# Side-chain replacements in a minibinder against an Actinoplanes effector-binding domain

A methionine on one of the target's helices, a few positions along from an aspartate, gave this site its character: an oily side chain with a negative charge close by. The target was an effector-binding domain-containing protein from Actinoplanes, and the binder was a helical miniprotein of 94 residues. All structures and effects described here were computed, not measured.

Target sequence: MEPTIVQCAEQPYVGRRESITMIEFARVADHLPTMFSGLAQRGVHVTGAPFFRYRMIDMAAEMVVEAGIPVAGPVQVEPPLFVDKLPAGRYATVTHVGHPDGLMAVTARLLDWAQRKGLAWDMTPTPTGERWSARLEILMTNPAEQPDMHKWETVLLFKLAD

Starting binder sequence: DDDDDEEDERLFRRMLRSGDPSVRRGIRRLLFELLEQNPRSALANLSRAERAEIFDSEDFGRSDADRRELWSFLSREQKKILARNLRRYERRNR

Predicted structure:
């Protein structure tokens, strides 16, 4: 699919943060069932698909990644959960339909597309990595309901500089 | 030195043989990102997306000969970063 630019409103979410290597994404993803059940028990209204939010991408150190569940407004949660917001503004977005193994190529295409368009990311370089305002992988497909990974949908949603 | 490199290489080759697809996928992602830091690698004539497609394949690095070749392709600094990531994973997931 061709990438597009969208305007997004500020989005509250309940998060769980991990410092992980690239090999450990299961540690973040495995939090989601417990997070959903906890929110359901508290009567919290979930407003969309869960996502991963990349706060720090650093090959020499660790990635800082959040599992997030969007909610309608302020909620109270207990550590290690927290409440935060996705910033309002312009995002570059593309949808991947297919096996998650394809996400590396889709991500590379989105980054190349933005470079060709002369777009700037809302990202701050660090000595060994990148700190992103909002770089999301949104998990549109529930694995329990669709076991065929080739039919899964993942939305990339990367915040552009203002 | 050479002893550290051999130990690191054995770890790399062993981890690529993991029965866990998420581990293998993570290693492929890490290799891709490290090699993108210096696109003058053997795949420099391809676009970034074309290189990513090679690393997305489950067939990537399946033979022991392929795994040894991949290791020899990495710079000293890239080997150190890769090995550190692998060791952190093992410490946390034993």
């Amino acid at each position: 699919m061709e990438p597009t630019i969208v305007q997004c409103a500020e989005q509250p979410y309940v998060g769980r943060r991990e410092s992980i290597t690239m090999i450990e994404f299961a540690r973040v993803a495995d939090h989601l069932p417990t997070m959903f059940s906890g929110l359901a028990q508290r009567g919290v209204h979930v407003t969309g698909a869960p996502f991963f939010r990349y706060r720090m991408i650093d090959m020499a150190a660790e990635m800082v990644v959040e599992a997030g569940i969007p909610v309608a407004g302020p909620v109270q949660v207990e550590p290690p959960l927290f409440v935060d917001k996705l910033p309002a503004g312009r995002y570059a977005t593309v949808t991947h339909v297919g096996h998650p193994d394809g996400l590396m190529a889709v991500t590379a295409r989105l980054l190349d597309w933005a470079q060709r368009k002369g777009l700037a990311w809302d990202m701050t370089p660090t000595p060994t990595g990148e700190r992103w305002s909002a770089r999301l992988e949104i998990l549109m497909t529930n694995p329990a309901e669709q076991p065929d990974m080739h039919k899964w949908e993942t939305v990339l949603l990367f915040k552009l500089a203002d | 030195d050479d002893d550290d490199d051999e130990e690191d290489e054995r770890l790399f080759r062993r981890m690529l043989r993991s029965g866990d697809p998420s581990v293998r996928r993570g290693i492929r992602r890490l290799l891709f990102e490290l090699l993108e830091q210096n696109p003058r690698s053997a795949l420099a004539n391809l676009s970034r997306a074309e290189r990513a497609e090679i690393f997305d394949s489950e067939d990537f690095g399946r033979s022991d000969a392929d795994r040894r070749e991949l290791w020899s392709f990495l710079s000293r600094e890239q080997k150190k970063i890769l090995a550190r990531n692998l060791r952190r994973y093992e410490r946390r997931n034993r």

That methionine was Met104 and the aspartate Asp101. The binder's second and third helices lay against them, while its second and fifth helices met the target's loops around Thr21 to Glu24 and Met59 to Ala60. Each variant was built on, and compared with, the baseline, meaning the best design up to that point. Replacements always refer to the binder.

## Phe32Leu

Phe32, in the binder's second helix, packed against target Met104. The predicted effect of leucine here was to reduce target engagement relative to the baseline. No reliable bound pose emerged, so there were no new contacts to inspect. Aromatic rings pair well with methionine, and the smaller leucine may have covered it less effectively.

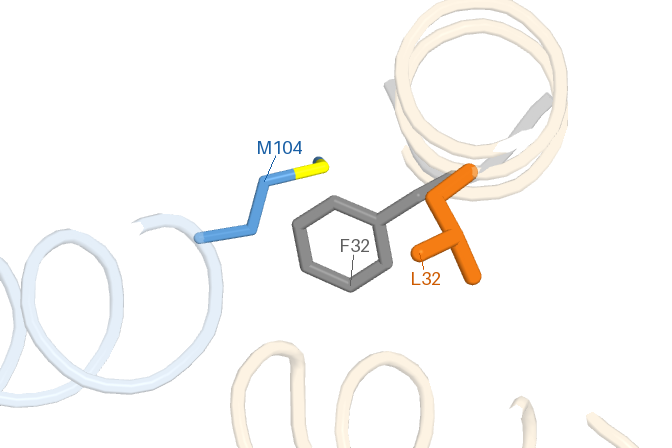
Phe32Leu beside target Met104, with the old side chain in gray, the new one in orange and the target in blue. Each close-up shows one of several predicted models, with close polar atoms joined by dashes; the text follows the consensus of the predictions, so the two can differ.

## Arg48Asn/Arg92Lys

Binder Arg48, in the third helix, rested on target Ala108. Binder Arg92, in the fifth, hydrogen-bonded to the backbone of target Ser19 and formed salt bridges with Glu24 and Glu62, although it sat near the like-charged Arg27.

With both replacements, the target was predicted to find the binder a looser partner. The pose was uncertain. Lysine keeps the charge but cannot spread hydrogen bonds as widely as arginine, while asparagine has less reach, so either could have contributed.

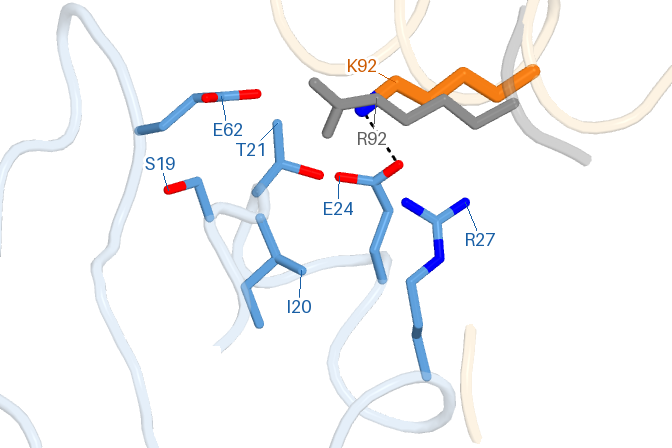
Arg92Lys near target Ser19, Glu24, Arg27 and Glu62.

## Asp56Pro/Arg92Thr

Asp56, in the binder's third helix, lay against target Asp101, Gly102 and Met104 and hydrogen-bonded to the backbone of Ala105. It was replaced together with Arg92, the partner of the target's two glutamates.

The binder's modelled hold became far looser, and no dependable pose was found. Proline could have distorted the helix, and threonine cannot form salt bridges. Their separate costs remained unknown.

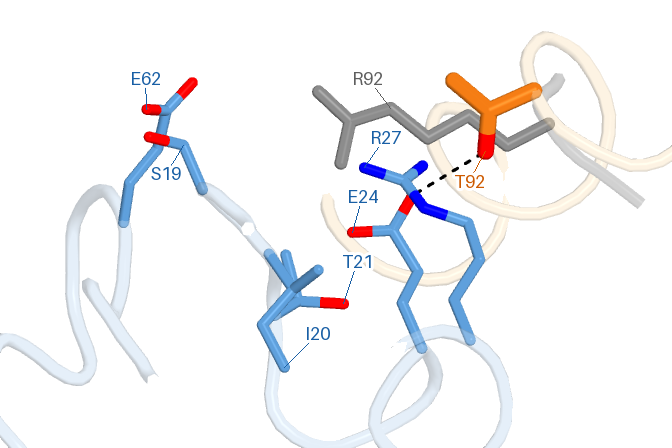
Arg92Thr near target Ser19, Glu24, Arg27 and Glu62.

## Phe32Glu

This variant put a carboxylate where binder Phe32 met target Met104. Predicted engagement fell far below the baseline, without a trustworthy pose. Leucine had at least remained hydrophobic. Glutamate would bring charge against a nonpolar side chain, which plausibly explains the larger loss.

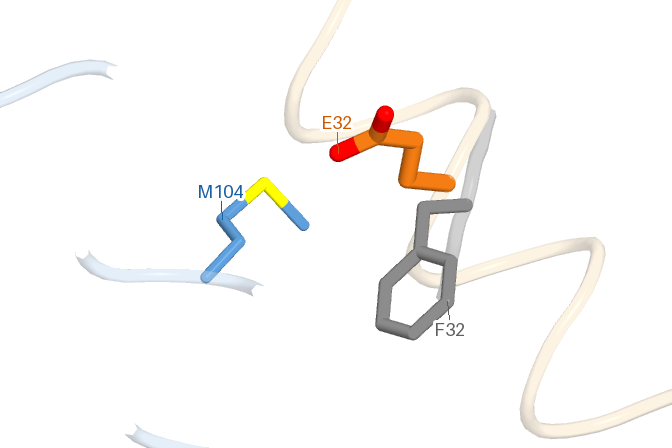
Phe32Glu beside target Met104.

## Ala49Gln/Tyr89Arg

Binder Ala49, in the third helix, touched target Arg109, and binder Tyr89, in the fifth, lay across target Ile23 and Glu24. The target was expected to find this variant a far looser partner.

Its placement could not be established. Glutamine may have crowded a space suited to alanine, or arginine may have been a poor substitute for the ring over Ile23.

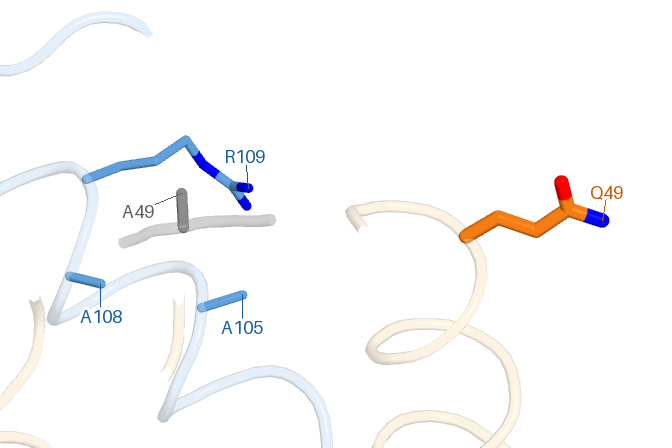
Ala49Gln near target Ala105, Ala108 and Arg109, with the variant laid onto the earlier design's pose.

## Val23Trp/Arg92Phe

Binder Val23, in the second helix, packed against target Ile23, while binder Arg92 made its polar contacts with target Ser19, Glu24 and Glu62. With aromatics at both positions, the computed hold was far looser.

No convincing pose resulted. Tryptophan may have been too bulky, and phenylalanine offers the glutamates no complementary charge. Arg92 had so far been changed only in pairs, so its own contribution was unresolved.

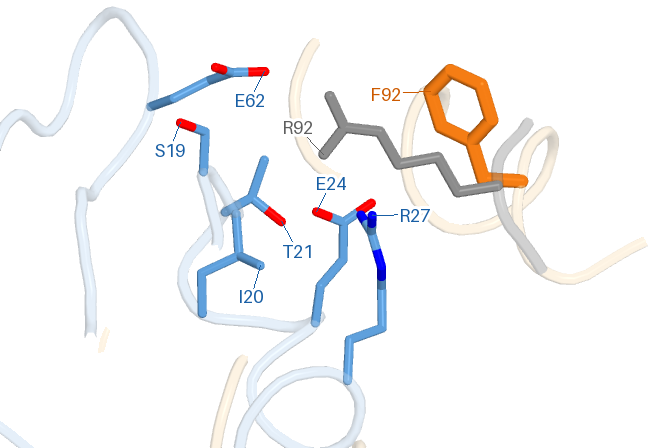
Arg92Phe near target Ser19, Glu24, Arg27 and Glu62.

## Leu30Tyr/Asn93Phe

Leu30, in the binder's second helix, packed against target Met22, and Asn93, in its tail, only grazed target Glu24. Predicted engagement was greatly reduced relative to the baseline, and the pose was unreliable. A rigid tyrosine may have fitted poorly among the target's loops, but the phenylalanine could also have been responsible.

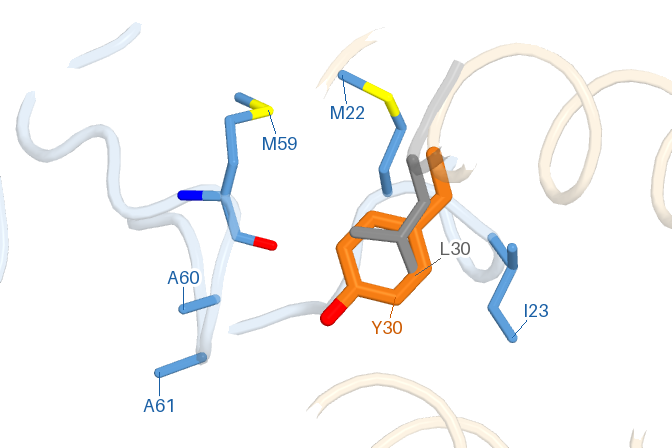
Leu30Tyr near target Met22, Ile23, Met59 and Ala60.

## Leu30Met

Here binder Leu30, the neighbor of target Met22, was replaced alone. The target was predicted to find an essentially unchanged partner, and leucine stayed. The methionine packed against target Ile23 and Met59 instead, apparently exchanging one hydrophobic contact for others of similar value.

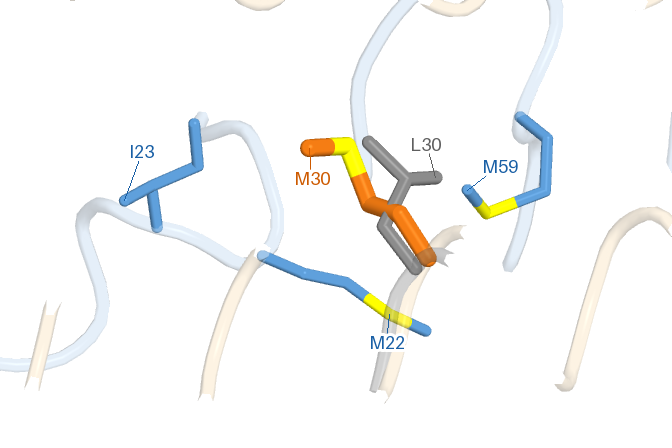
Leu30Met among target Met22, Ile23 and Met59.

## Asn93Arg

Binder Asn93 had only a glancing contact with target Glu24. With arginine there, the modelled hold was neither tighter nor looser, and the baseline stood.

The arginine found no stable partner, and binder Val23 lost its contact with target Ile23. An opposite charge nearby did not ensure a salt bridge, perhaps because the tail was mobile.

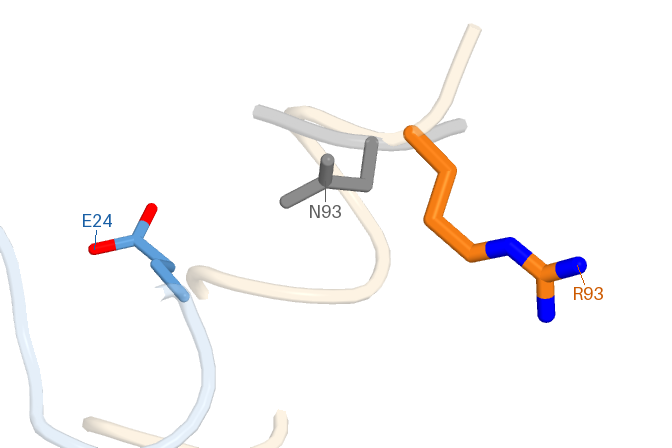
Asn93Arg near target Glu24.

## Asp56Ser

Binder Asp56 bonded to the backbone of target Ala105 and pressed against Gly102, Met104 and the similarly charged Asp101. Serine improved predicted engagement, and this variant became the baseline.

Ser56 hydrogen-bonded to the backbone of target Asp101. Elsewhere, binder Glu53 gained packing on target Ala105, and binder Arg88 reached the target's Ser19 backbone and Glu24, while binder Arg92 lost its salt bridge to Glu62. A small, neutral side chain probably eased both repulsion and crowding while still offering a hydrogen bond.

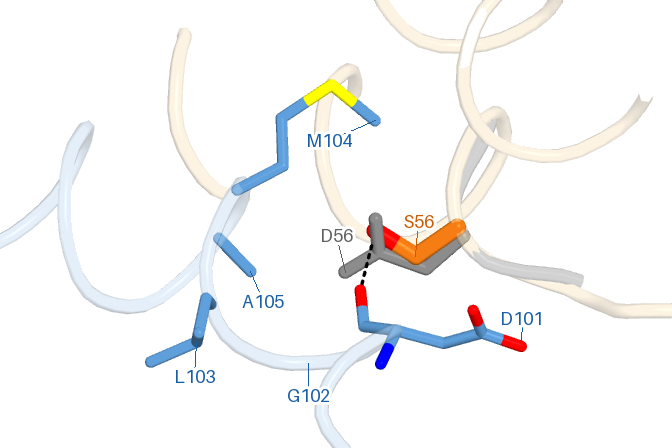
Asp56Ser beside the target stretch from Asp101 to Ala105.

## Arg29Pro

Arg29, in the binder's second helix, packed against target Met22 and Met104 and hydrogen-bonded to Tyr54. With proline in its place, the target was expected to find a far looser partner.

No credible pose was obtained. Proline could not span the two methionines, and its missing backbone amide hydrogen probably disturbed a helix carrying several other contacts.

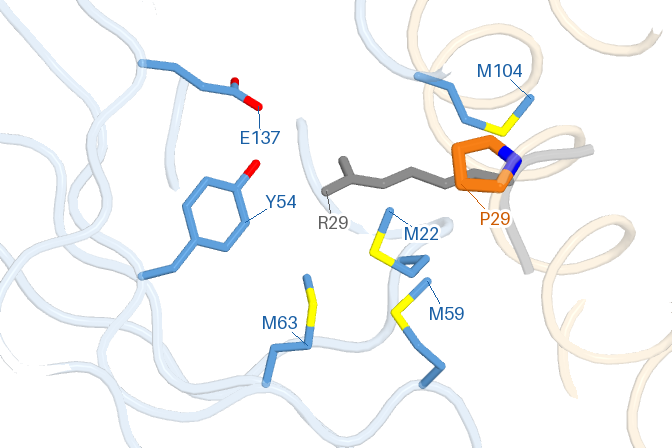
Arg29Pro near target Met22, Tyr54, Met59 and Met104.

## Asn85Gln

In the baseline, Asn85 of the binder's fifth helix packed against target Thr21. Glutamine tightened the computed hold and was carried forward alongside Ser56.

Gln85 kept the Thr21 contact and hydrogen-bonded to the backbone of target Met59, a bond that asparagine had made in the starting design but no longer did. The extra methylene probably put it within easier reach. Binder Phe55 also gained packing on target Met104, while binder Glu33 lost contact with Met22.

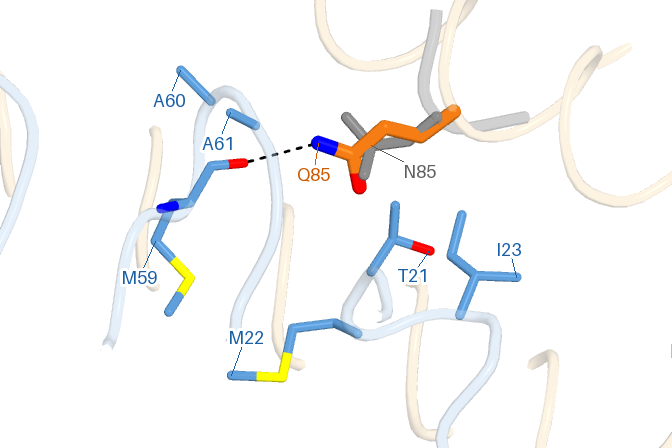
Asn85Gln among target Thr21, Met59 and Ala60.

## Arg76Lys

Arg76, in the binder's fifth helix, had no lasting contact with the target. Predicted engagement with lysine was comparable to the baseline, so arginine remained. Lysine made no steady contact either, as one would expect of a conservative replacement away from the interface.

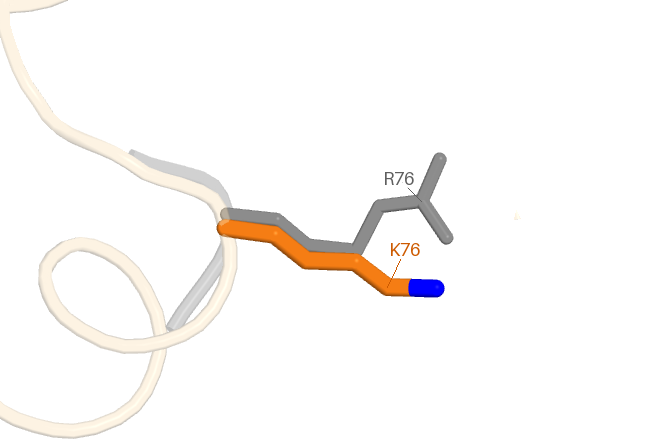
Arg76Lys, with no target residue close enough to be drawn.

## Gly26Asn

Gly26, in the binder's second helix, just brushed target Met22 and Ile23. The target was predicted to find the asparagine variant much the same partner, and it was not adopted. Asn26 packed against target Met22, and binder Leu30 picked up Ile23. These added contacts did not explain why the outcome stayed level.

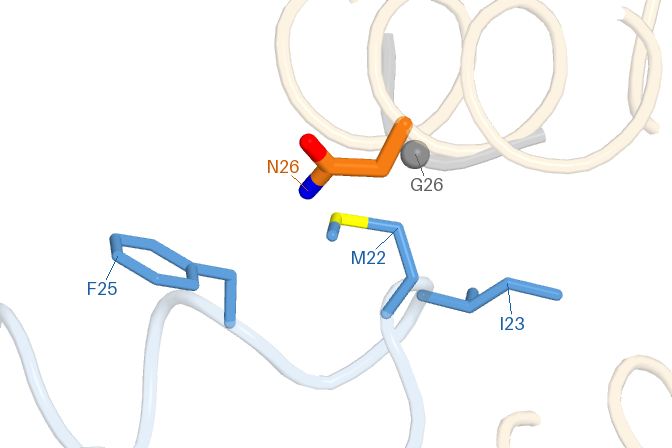
Gly26Asn near target Met22, Ile23 and Phe25.

## Ser56Asn

Binder Ser56 hydrogen-bonded to the backbone of target Asp101. Asparagine loosened the modelled hold, and serine was retained.

Asn56 touched target Asp101 but lacked the hydrogen bond. Since asparagine is neutral and close to aspartate in size, serine's advantage probably involved its compactness and the placement of its hydroxyl as well as its lack of charge.

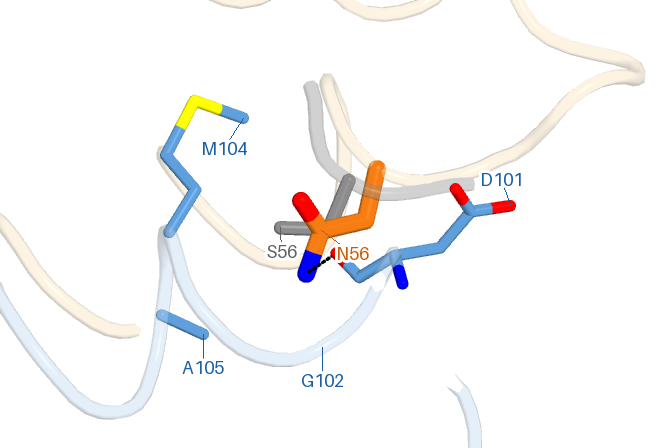
Ser56Asn beside target Asp101, Gly102, Met104 and Ala105.

## Arg29Met/Asn93Ser

Binder Arg29 lay against target Met22 and Met104, while binder Asn93 by then had no steady contact. Together, the replacements improved predicted engagement and gave a new baseline.

Met29 packed against both target methionines, and Ser93 stayed free of stable contacts. Binder Gln85 added a hydrogen bond to the backbone of target Ala60, and the backbone of binder Arg92 bonded to target Arg27. Methionine plausibly suited this oily patch by keeping a long, flexible side chain without the charge, but neither replacement was tested alone.

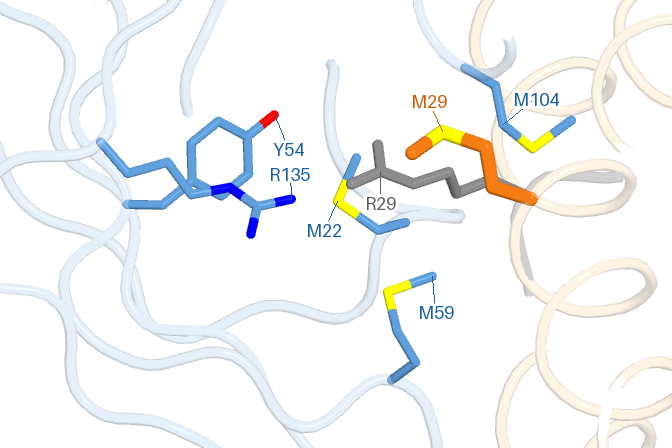
Arg29Met near target Met22, Tyr54, Met59 and Met104.

## The resulting design

The best design overall carried Arg29Met/Asn93Ser on top of Asp56Ser and Asn85Gln. It was predicted to engage the target far better than the starting binder, with a confidently modelled interface.

Final binder sequence: DDDDDEEDERLFRRMLRSGDPSVRRGIRMLLFELLEQNPRSALANLSRAERAEIFSSEDFGRSDADRRELWSFLSREQKKILARQLRRYERRSR

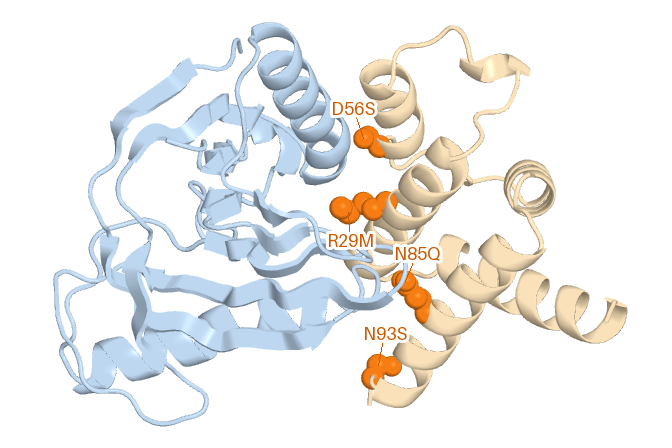
The final complex, with the target in pale blue, the binder in pale orange and the side chains that differ from the start as orange spheres.

## What the target wanted from a binder

The predictions favored hydrophobic cover for the target's methionines. Binder Phe32 on Met104 had the most direct support, with Ala52 also touching it and Met29 spanning Met22 and Met104. Binder Ile27, Leu86 and Tyr89 covered target Ile23, although none was tested alone.

The target's backbone was best met by neutral polar side chains of suitable length: a short serine at binder position 56 for Asp101 and Ala105, and a longer glutamine at position 85 for Met59 and Ala60. Complementary charges completed the modelled interface. Binder Arg25 and Arg28 paired with target Asp101, binder Glu53 with target Arg109, and binder Arg88 and Arg92 with target Glu24, with Arg88 also reaching Glu62.

The predictions argued against leucine or especially glutamate at binder position 32, aspartate or asparagine at 56, and proline in the contacting helices. Every variant that lost Arg92 or introduced a bulky aromatic also fared worse, but each carried two replacements, so those cautions were less certain.